# Nanobody substitutions against a Granulicella DUF4440 domain-containing protein

Target sequence: MLSAADKREIVAVVHGFEDAWAKRDMDAFRAMLTEDCDWVNIVGMHWHGREEVTEMHRVLLEGRYKGVNVHTLSHEESEIAPGVALVVQKSQLDDFTTPDGHLVKGLQNMGIMVLVKRDGKWLIRASENSSIDPRASMKPPAQ

Starting nanobody (numbered sequentially, like the target): EVQLVESGGGVVQPGGSLRLSCVASRIDYILEYMAWYRQTPGNQRDWLATISYEGKPNYADSVKGRFTVSRDNAKNTVYLQMNSLRPEDTALYYCRDIFNNYWGQGTLVTVSS

This is the structural model for those sequences.
Amino acid sequence: MLSAADKREIVAVVHGFEDAWAKRDMDAFRAMLTEDCDWVNIVGMHWHGREEVTEMHRVLLEGRYKGVNVHTLSHEESEIAPGVALVVQKSQLDDFTTPDGHLVKGLQNMGIMVLVKRDGKWLIRASENSSIDPRASMKPPAQ
Amino acid sequence: EVQLVESGGGVVQPGGSLRLSCVASRIDYILEYMAWYRQTPGNQRDWLATISYEGKPNYADSVKGRFTVSRDNAKNTVYLQMNSLRPEDTALYYCRDIFNNYWGQGTLVTVSS
């Protein structure tokens, strides 16, 4: 079971990611990652290592997601081993326009982060994000 | 399908220089947001440098000041100028199309006396 102090620190990491995104603060984001962090983005690209993970987020935030912020809608955290936590979170992007002119409204994602405690600090060791398909999430398949 | 093609690798002494090039296999494919990586045996690829279409670069700390990424959009070519090469720079070097996730086959750089 996570201590109250550990839970507060883990929740701060979740919102720290949101804040770093809003400020385009890549130094803050980088500081949240383990050196060997693994990140799987919503289109299935695997980024490995703190330097790559940070750079790829910078590229997205300067390009596709310029002016677009992420918002945490929910988070559930649990300890899965001593010093290892799992966060399941739902998030939403601001509306944005694709380069070909299509408006994307309120894109929602469901994701998992694995956090590890290193030298008294909780860091992101792994993250995977999946886009929520409203049709699949709201209605069962037809029979 | 698009294949990226790296070239310019070879054997060089410590302190030497090499310039790598990256082009697309199809003449009608425009290189846009591009990156350079390297890989040693048994390890994952390491990001080195990124360059926007407009030529704005960014670098990993390990190569900043020694490597320069550049582009010539008239030739649809991206370059990596590597100076002050060290034995630890020995690796297979790849270019990557970041948004479309295309990779090259790699070009080998060996730094040895």

All structures and binding outcomes described here were computed, and none was measured.

## Y33E, N58Y and I98F

This variant changed the nanobody's Y33 in CDR1, N58 in CDR2 and I98 in CDR3. Their contacts were unknown because the starting design could not be placed reliably on the target. The variant ranked worse, and its own placement was also uncertain.

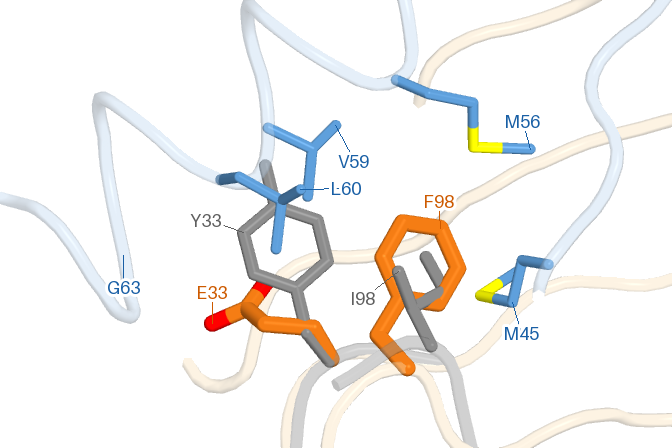
I98F and Y33E near target M45, M56, V59, L60 and G63, with the old binder overlaid on the new pose, old side chains gray, new ones orange and target residues blue. In every panel, a dashed line is a polar contact in that particular model; a bond that most other predictions lack is treated as absent in the text.

## Y33R, N58F and I98V

The same nanobody positions, still without known partners, received a positive charge, an aromatic ring and a smaller branched side chain. The predicted effect was negative. No dependable pose emerged to explain it.

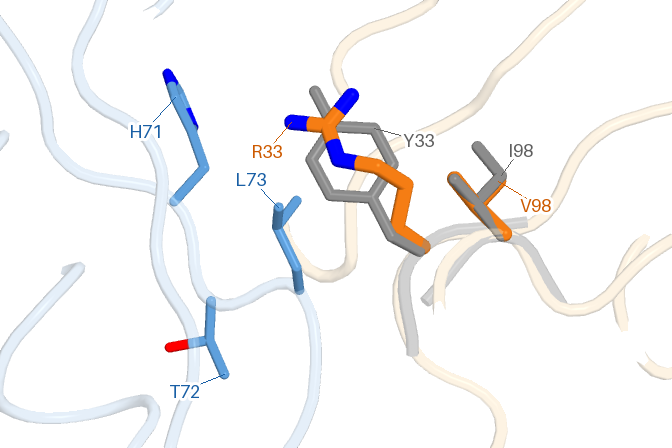
Y33R and I98V near target H71, T72 and L73, with the old binder overlaid on the new pose.

## Y33F and K56R

The nanobody's Y33 lost its hydroxyl, while K56 in CDR2 became another basic residue. Neither had established contacts. Though conservative, the pair was predicted to be deleterious, and the binding mode stayed unresolved.

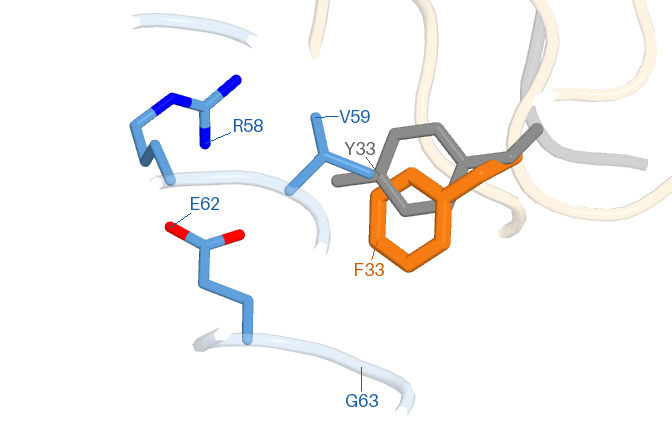
Y33F with target R58, V59, E62 and G63.

## Y33F and N58S

Here Y33F accompanied a shorter polar side chain at nanobody position 58, again with no known contacts to lose. This variant ranked worse, and its pose was too doubtful to interpret.

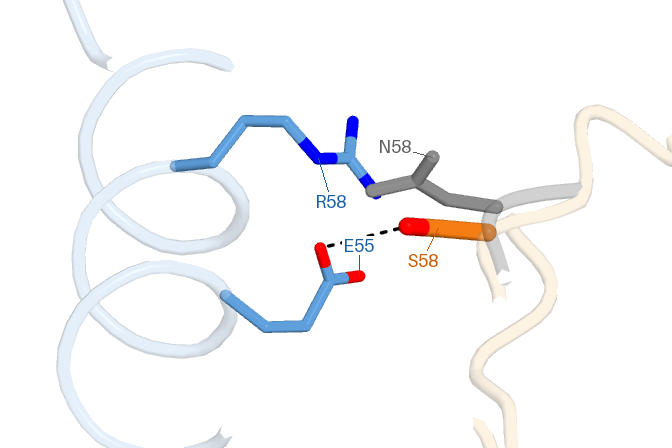
N58S with target E55 and R58.

## Y33K, R96L and I98V

These substitutions added a positive charge to CDR1, removed one from CDR3 and shortened I98, all on the unplaced starting design. The predicted effect was negative, again without a trustworthy complex. The starting design remained the incumbent, the best so far.

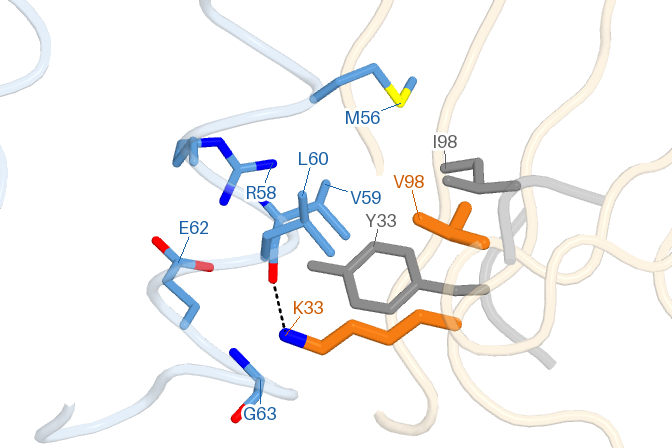
Y33K and I98V with target M56, R58, V59, L60, E62 and G63.

## I98L

The nanobody's I98, with no assignable partner, was replaced by its isomer leucine. The variant ranked better and became the incumbent.

The model now gave a credible pose, with L98 resting against M56 on a target helix. Leucine is similarly hydrophobic but branches farther from the backbone, so the gain probably came from shape or loop conformation.

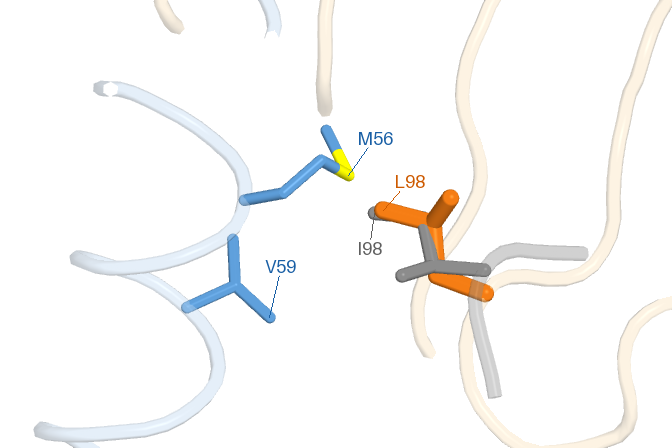
I98L with target M56 and V59.

## I30T, N58R and L98V

In the incumbent, I30 of CDR1 made no lasting contact, N58 lay against target E55 and hydrogen-bonded to it, and L98 touched target M56. Together the substitutions were predicted to be beneficial, and all were kept.

T30 stayed free. The nanobody's R58 lay along target E55 and the target's own R58, despite their shared positive charge. V98 only grazed target M45, M56 and V59, but neighboring F99 gained contact with target V59 and L60. Arginine's attraction to an acidic neighborhood or the added hydrophobic packing may have helped, though this variant could not separate them.

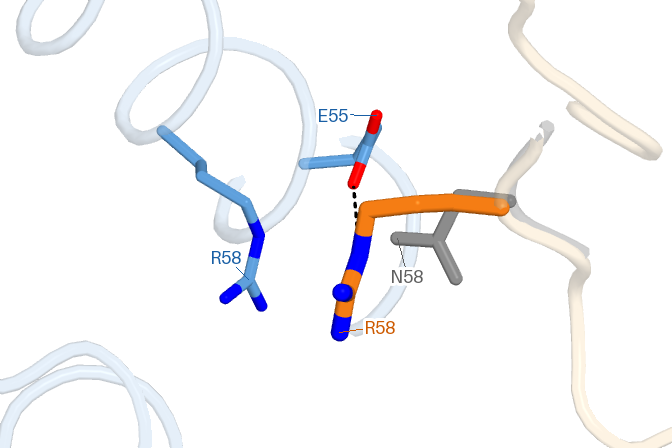
N58R with target E55 and R58.

## Y33I, T50V and R58N

The nanobody's Y33 had touched target V59 and hydrogen-bonded to E62. Its T50, in CDR2, had contacted target E55, and its R58 target E55 and R58. The variant ranked far worse.

I33 retained V59 but lost the hydrogen bond, V50 touched target E55, M56 and V59, and N58 again hydrogen-bonded to E55. Elsewhere, nanobody F99 left V59, while W47 and V98 gained target M56 and K56 formed a salt bridge to E62. These gains evidently did not compensate. Losing the arginine or burying valine beside a carboxylate could have been costly, but neither was isolated.

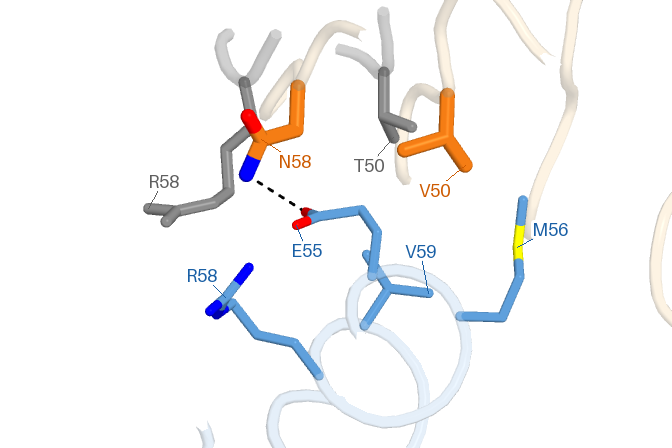
R58N and T50V with target E55, M56, R58 and V59.

## Y33F, R96Y and F99Y

Besides Y33, with its contacts to target V59 and E62, this variant changed two CDR3 residues: R96, salt-bridged to target E52, and F99, resting on target V59 and L60. It was predicted to be about neutral and was not kept.

F33 touched V59 and E62 without a hydrogen bond, and Y96 traded the salt bridge for contact with target M45, which nanobody N101 lost. Y99 kept its packing and added hydrogen bonds to the target backbone at V59 and G63, and from its own backbone to R64. Gains and losses may have canceled.

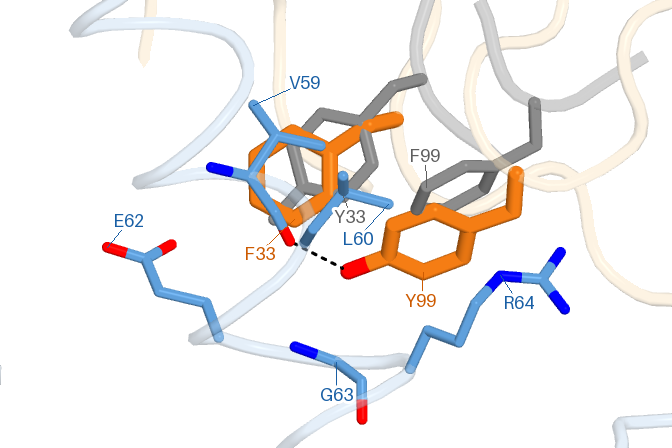
F99Y and Y33F with target V59, L60, E62, G63 and R64.

## R96L

This substitution alone replaced the nanobody arginine that paired with target E52. The predicted effect was negative.

L96 merely brushed target M45, although nanobody F99 gained contact with G63. The likely cost was surrendering a salt bridge for very little packing in its place.

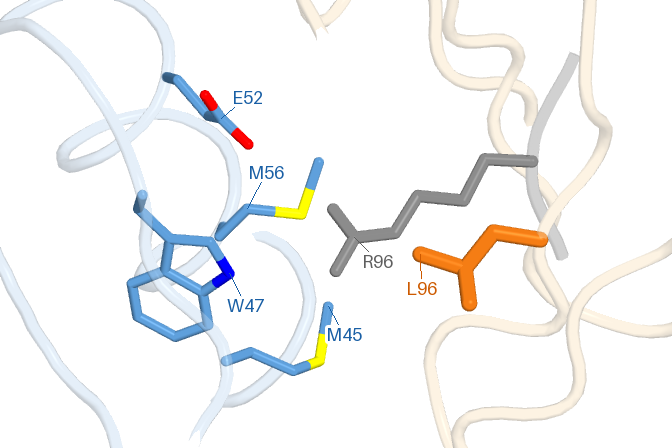
R96L with target M45, W47, E52 and M56.

## R58E and N101K

The nanobody's R58, beside target E55 and R58, had its charge reversed, while N101 in CDR3, which touched target M45, became lysine. The variant ranked far worse.

No reliable pose remained. Repulsion between the new glutamate and target E55 was a plausible cause, but a lysine beside hydrophobic M45 could also have contributed.

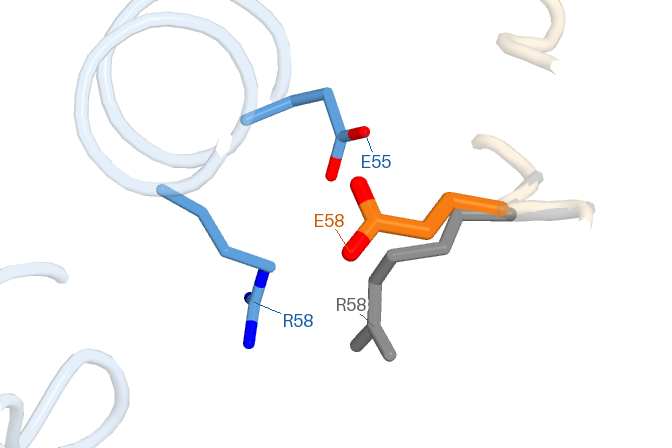
R58E with target E55 and R58, the variant overlaid on the earlier design's pose.

## P57G and F99L

The nanobody's P57 in CDR2 had no persistent contact, whereas F99 covered target V59 and L60. The pair was predicted to be beneficial and was carried forward.

G57 remained out of contact, L99 kept V59, and nanobody V98 settled against target M56. In this new incumbent, nanobody R58 also formed salt bridges with target E55 and E62. Glycine may have loosened CDR2, or the smaller leucine may have let CDR3 sit closer.

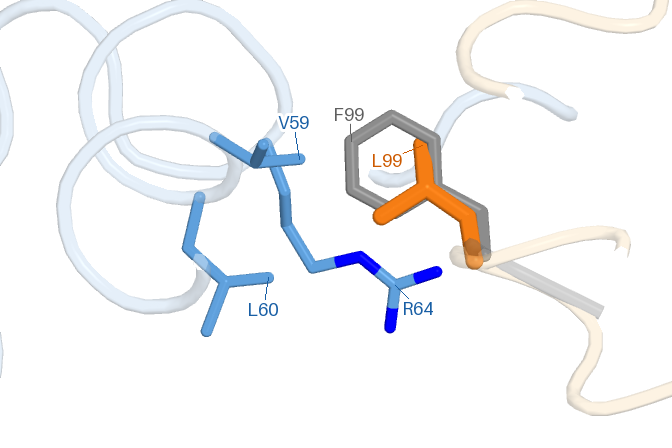
F99L with target V59, L60 and R64.

## K56N

This substitution removed the charge from nanobody K56, which had no regular partner on the target. The ranking was essentially unchanged, and the incumbent stayed. N56 also made no lasting contact, suggesting that this position mattered little in this pose.

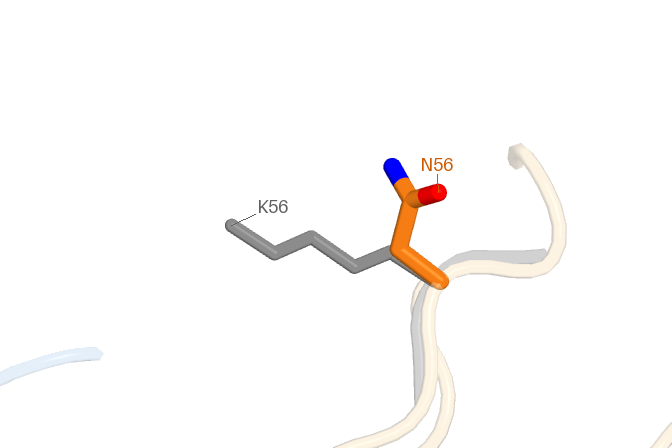
K56N, with no target residue near enough to be drawn.

## R58L

Leucine replaced the nanobody arginine that bridged target E55 and E62 and lay against target R58. The predicted effect was strongly negative.

The variant could no longer be placed with confidence. As a lone substitution, it showed that the prediction depended on this arginine, probably because its long, positive side chain reached both glutamates. That attraction apparently outweighed any repulsion from the target's arginine.

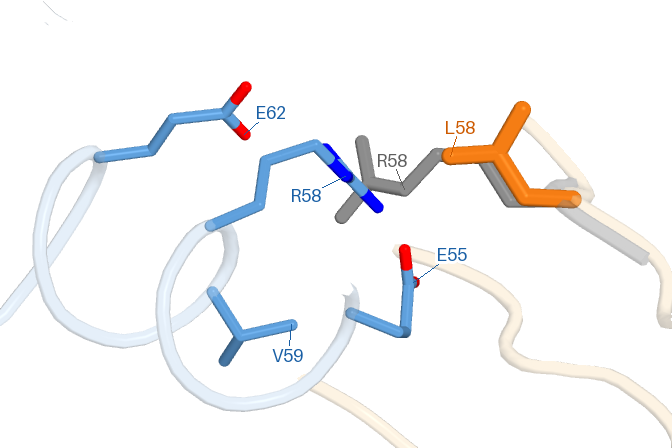
R58L with target E55, R58, V59 and E62.

## Y33V, T50N and R96I

In the incumbent, Y33 touched target V59 and hydrogen-bonded to E62, T50 contacted and hydrogen-bonded to E55, and R96 paired with E52. The variant ranked better, and all three substitutions were kept.

The pose shifted. V33 retained target V59, N50 hydrogen-bonded to the E55 backbone while touching M56 and V59, and I96 lay against M45. In CDR1, T30 gained hydrogen bonds to target D100, and E32 a salt bridge to R64. Packing was lost between nanobody Q44, R58 and D61 and target H48, E55 and E51, respectively.

Since R96L alone had ranked worse, shedding the arginine was unlikely to explain the gain. More plausibly, the combination allowed a new fit that repaid the lost polar contacts.

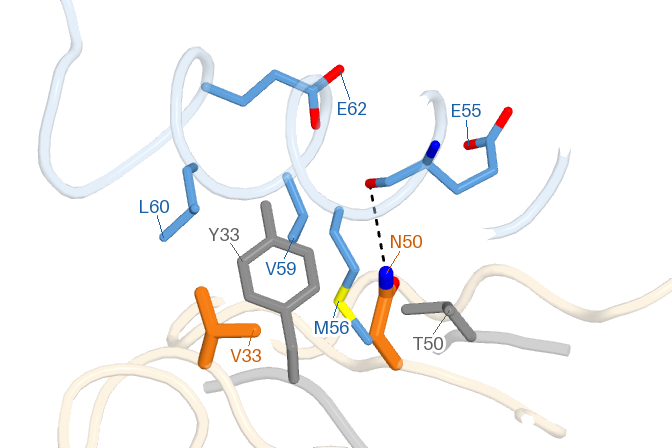
T50N and Y33V with target E55, M56, V59, L60 and E62.

## The resulting design

The best design overall carried I30T, Y33V, T50N, P57G, N58R, R96I, I98V and F99L. It ranked far better than the start, and its predicted interface was confident.

Its sequence: EVQLVESGGGVVQPGGSLRLSCVASRIDYTLEVMAWYRQTPGNQRDWLANISYEGKGRYADSVKGRFTVSRDNAKNTVYLQMNSLRPEDTALYYCIDVLNNYWGQGTLVTVSS

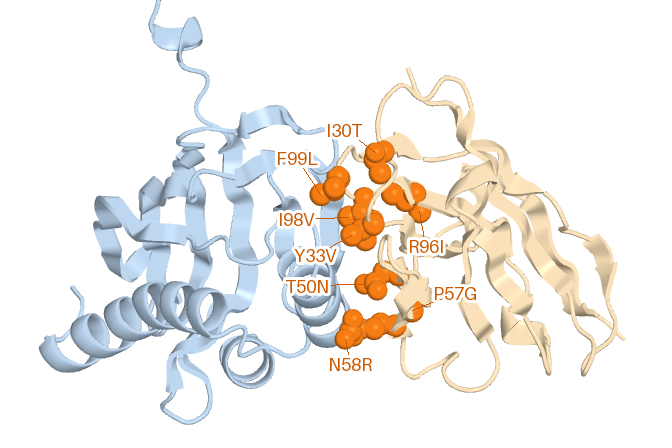
The whole complex, with the target pale blue, the binder pale orange and side chains that differ from the start as orange spheres.

## What this target wants from a binder

The predictions favored aliphatic side chains against the target's hydrophobic patch of M45, M56, V59 and L60, supplied by nanobody V33, I96, V98 and L99. Framework aromatics completed the cover, with Y37 on target M45, E52 and M56, and W47 on E51, E52, E55 and M56.

Around that patch they favored matched polar groups, most clearly arginine at nanobody position 58, facing target E55 and E62. Nanobody E32 paired with target R64, T30 hydrogen-bonded to D100 and Y37 to E52, while N50, R45 and N101 bonded to the target backbone at E55, H46 and G44, respectively. Most of these roles were read from the model and not tested singly.

The predictions argued against neutral or acidic replacements for nanobody R58 in this pose, and against dropping the salt bridge from position 96 to target E52 without compensating contacts.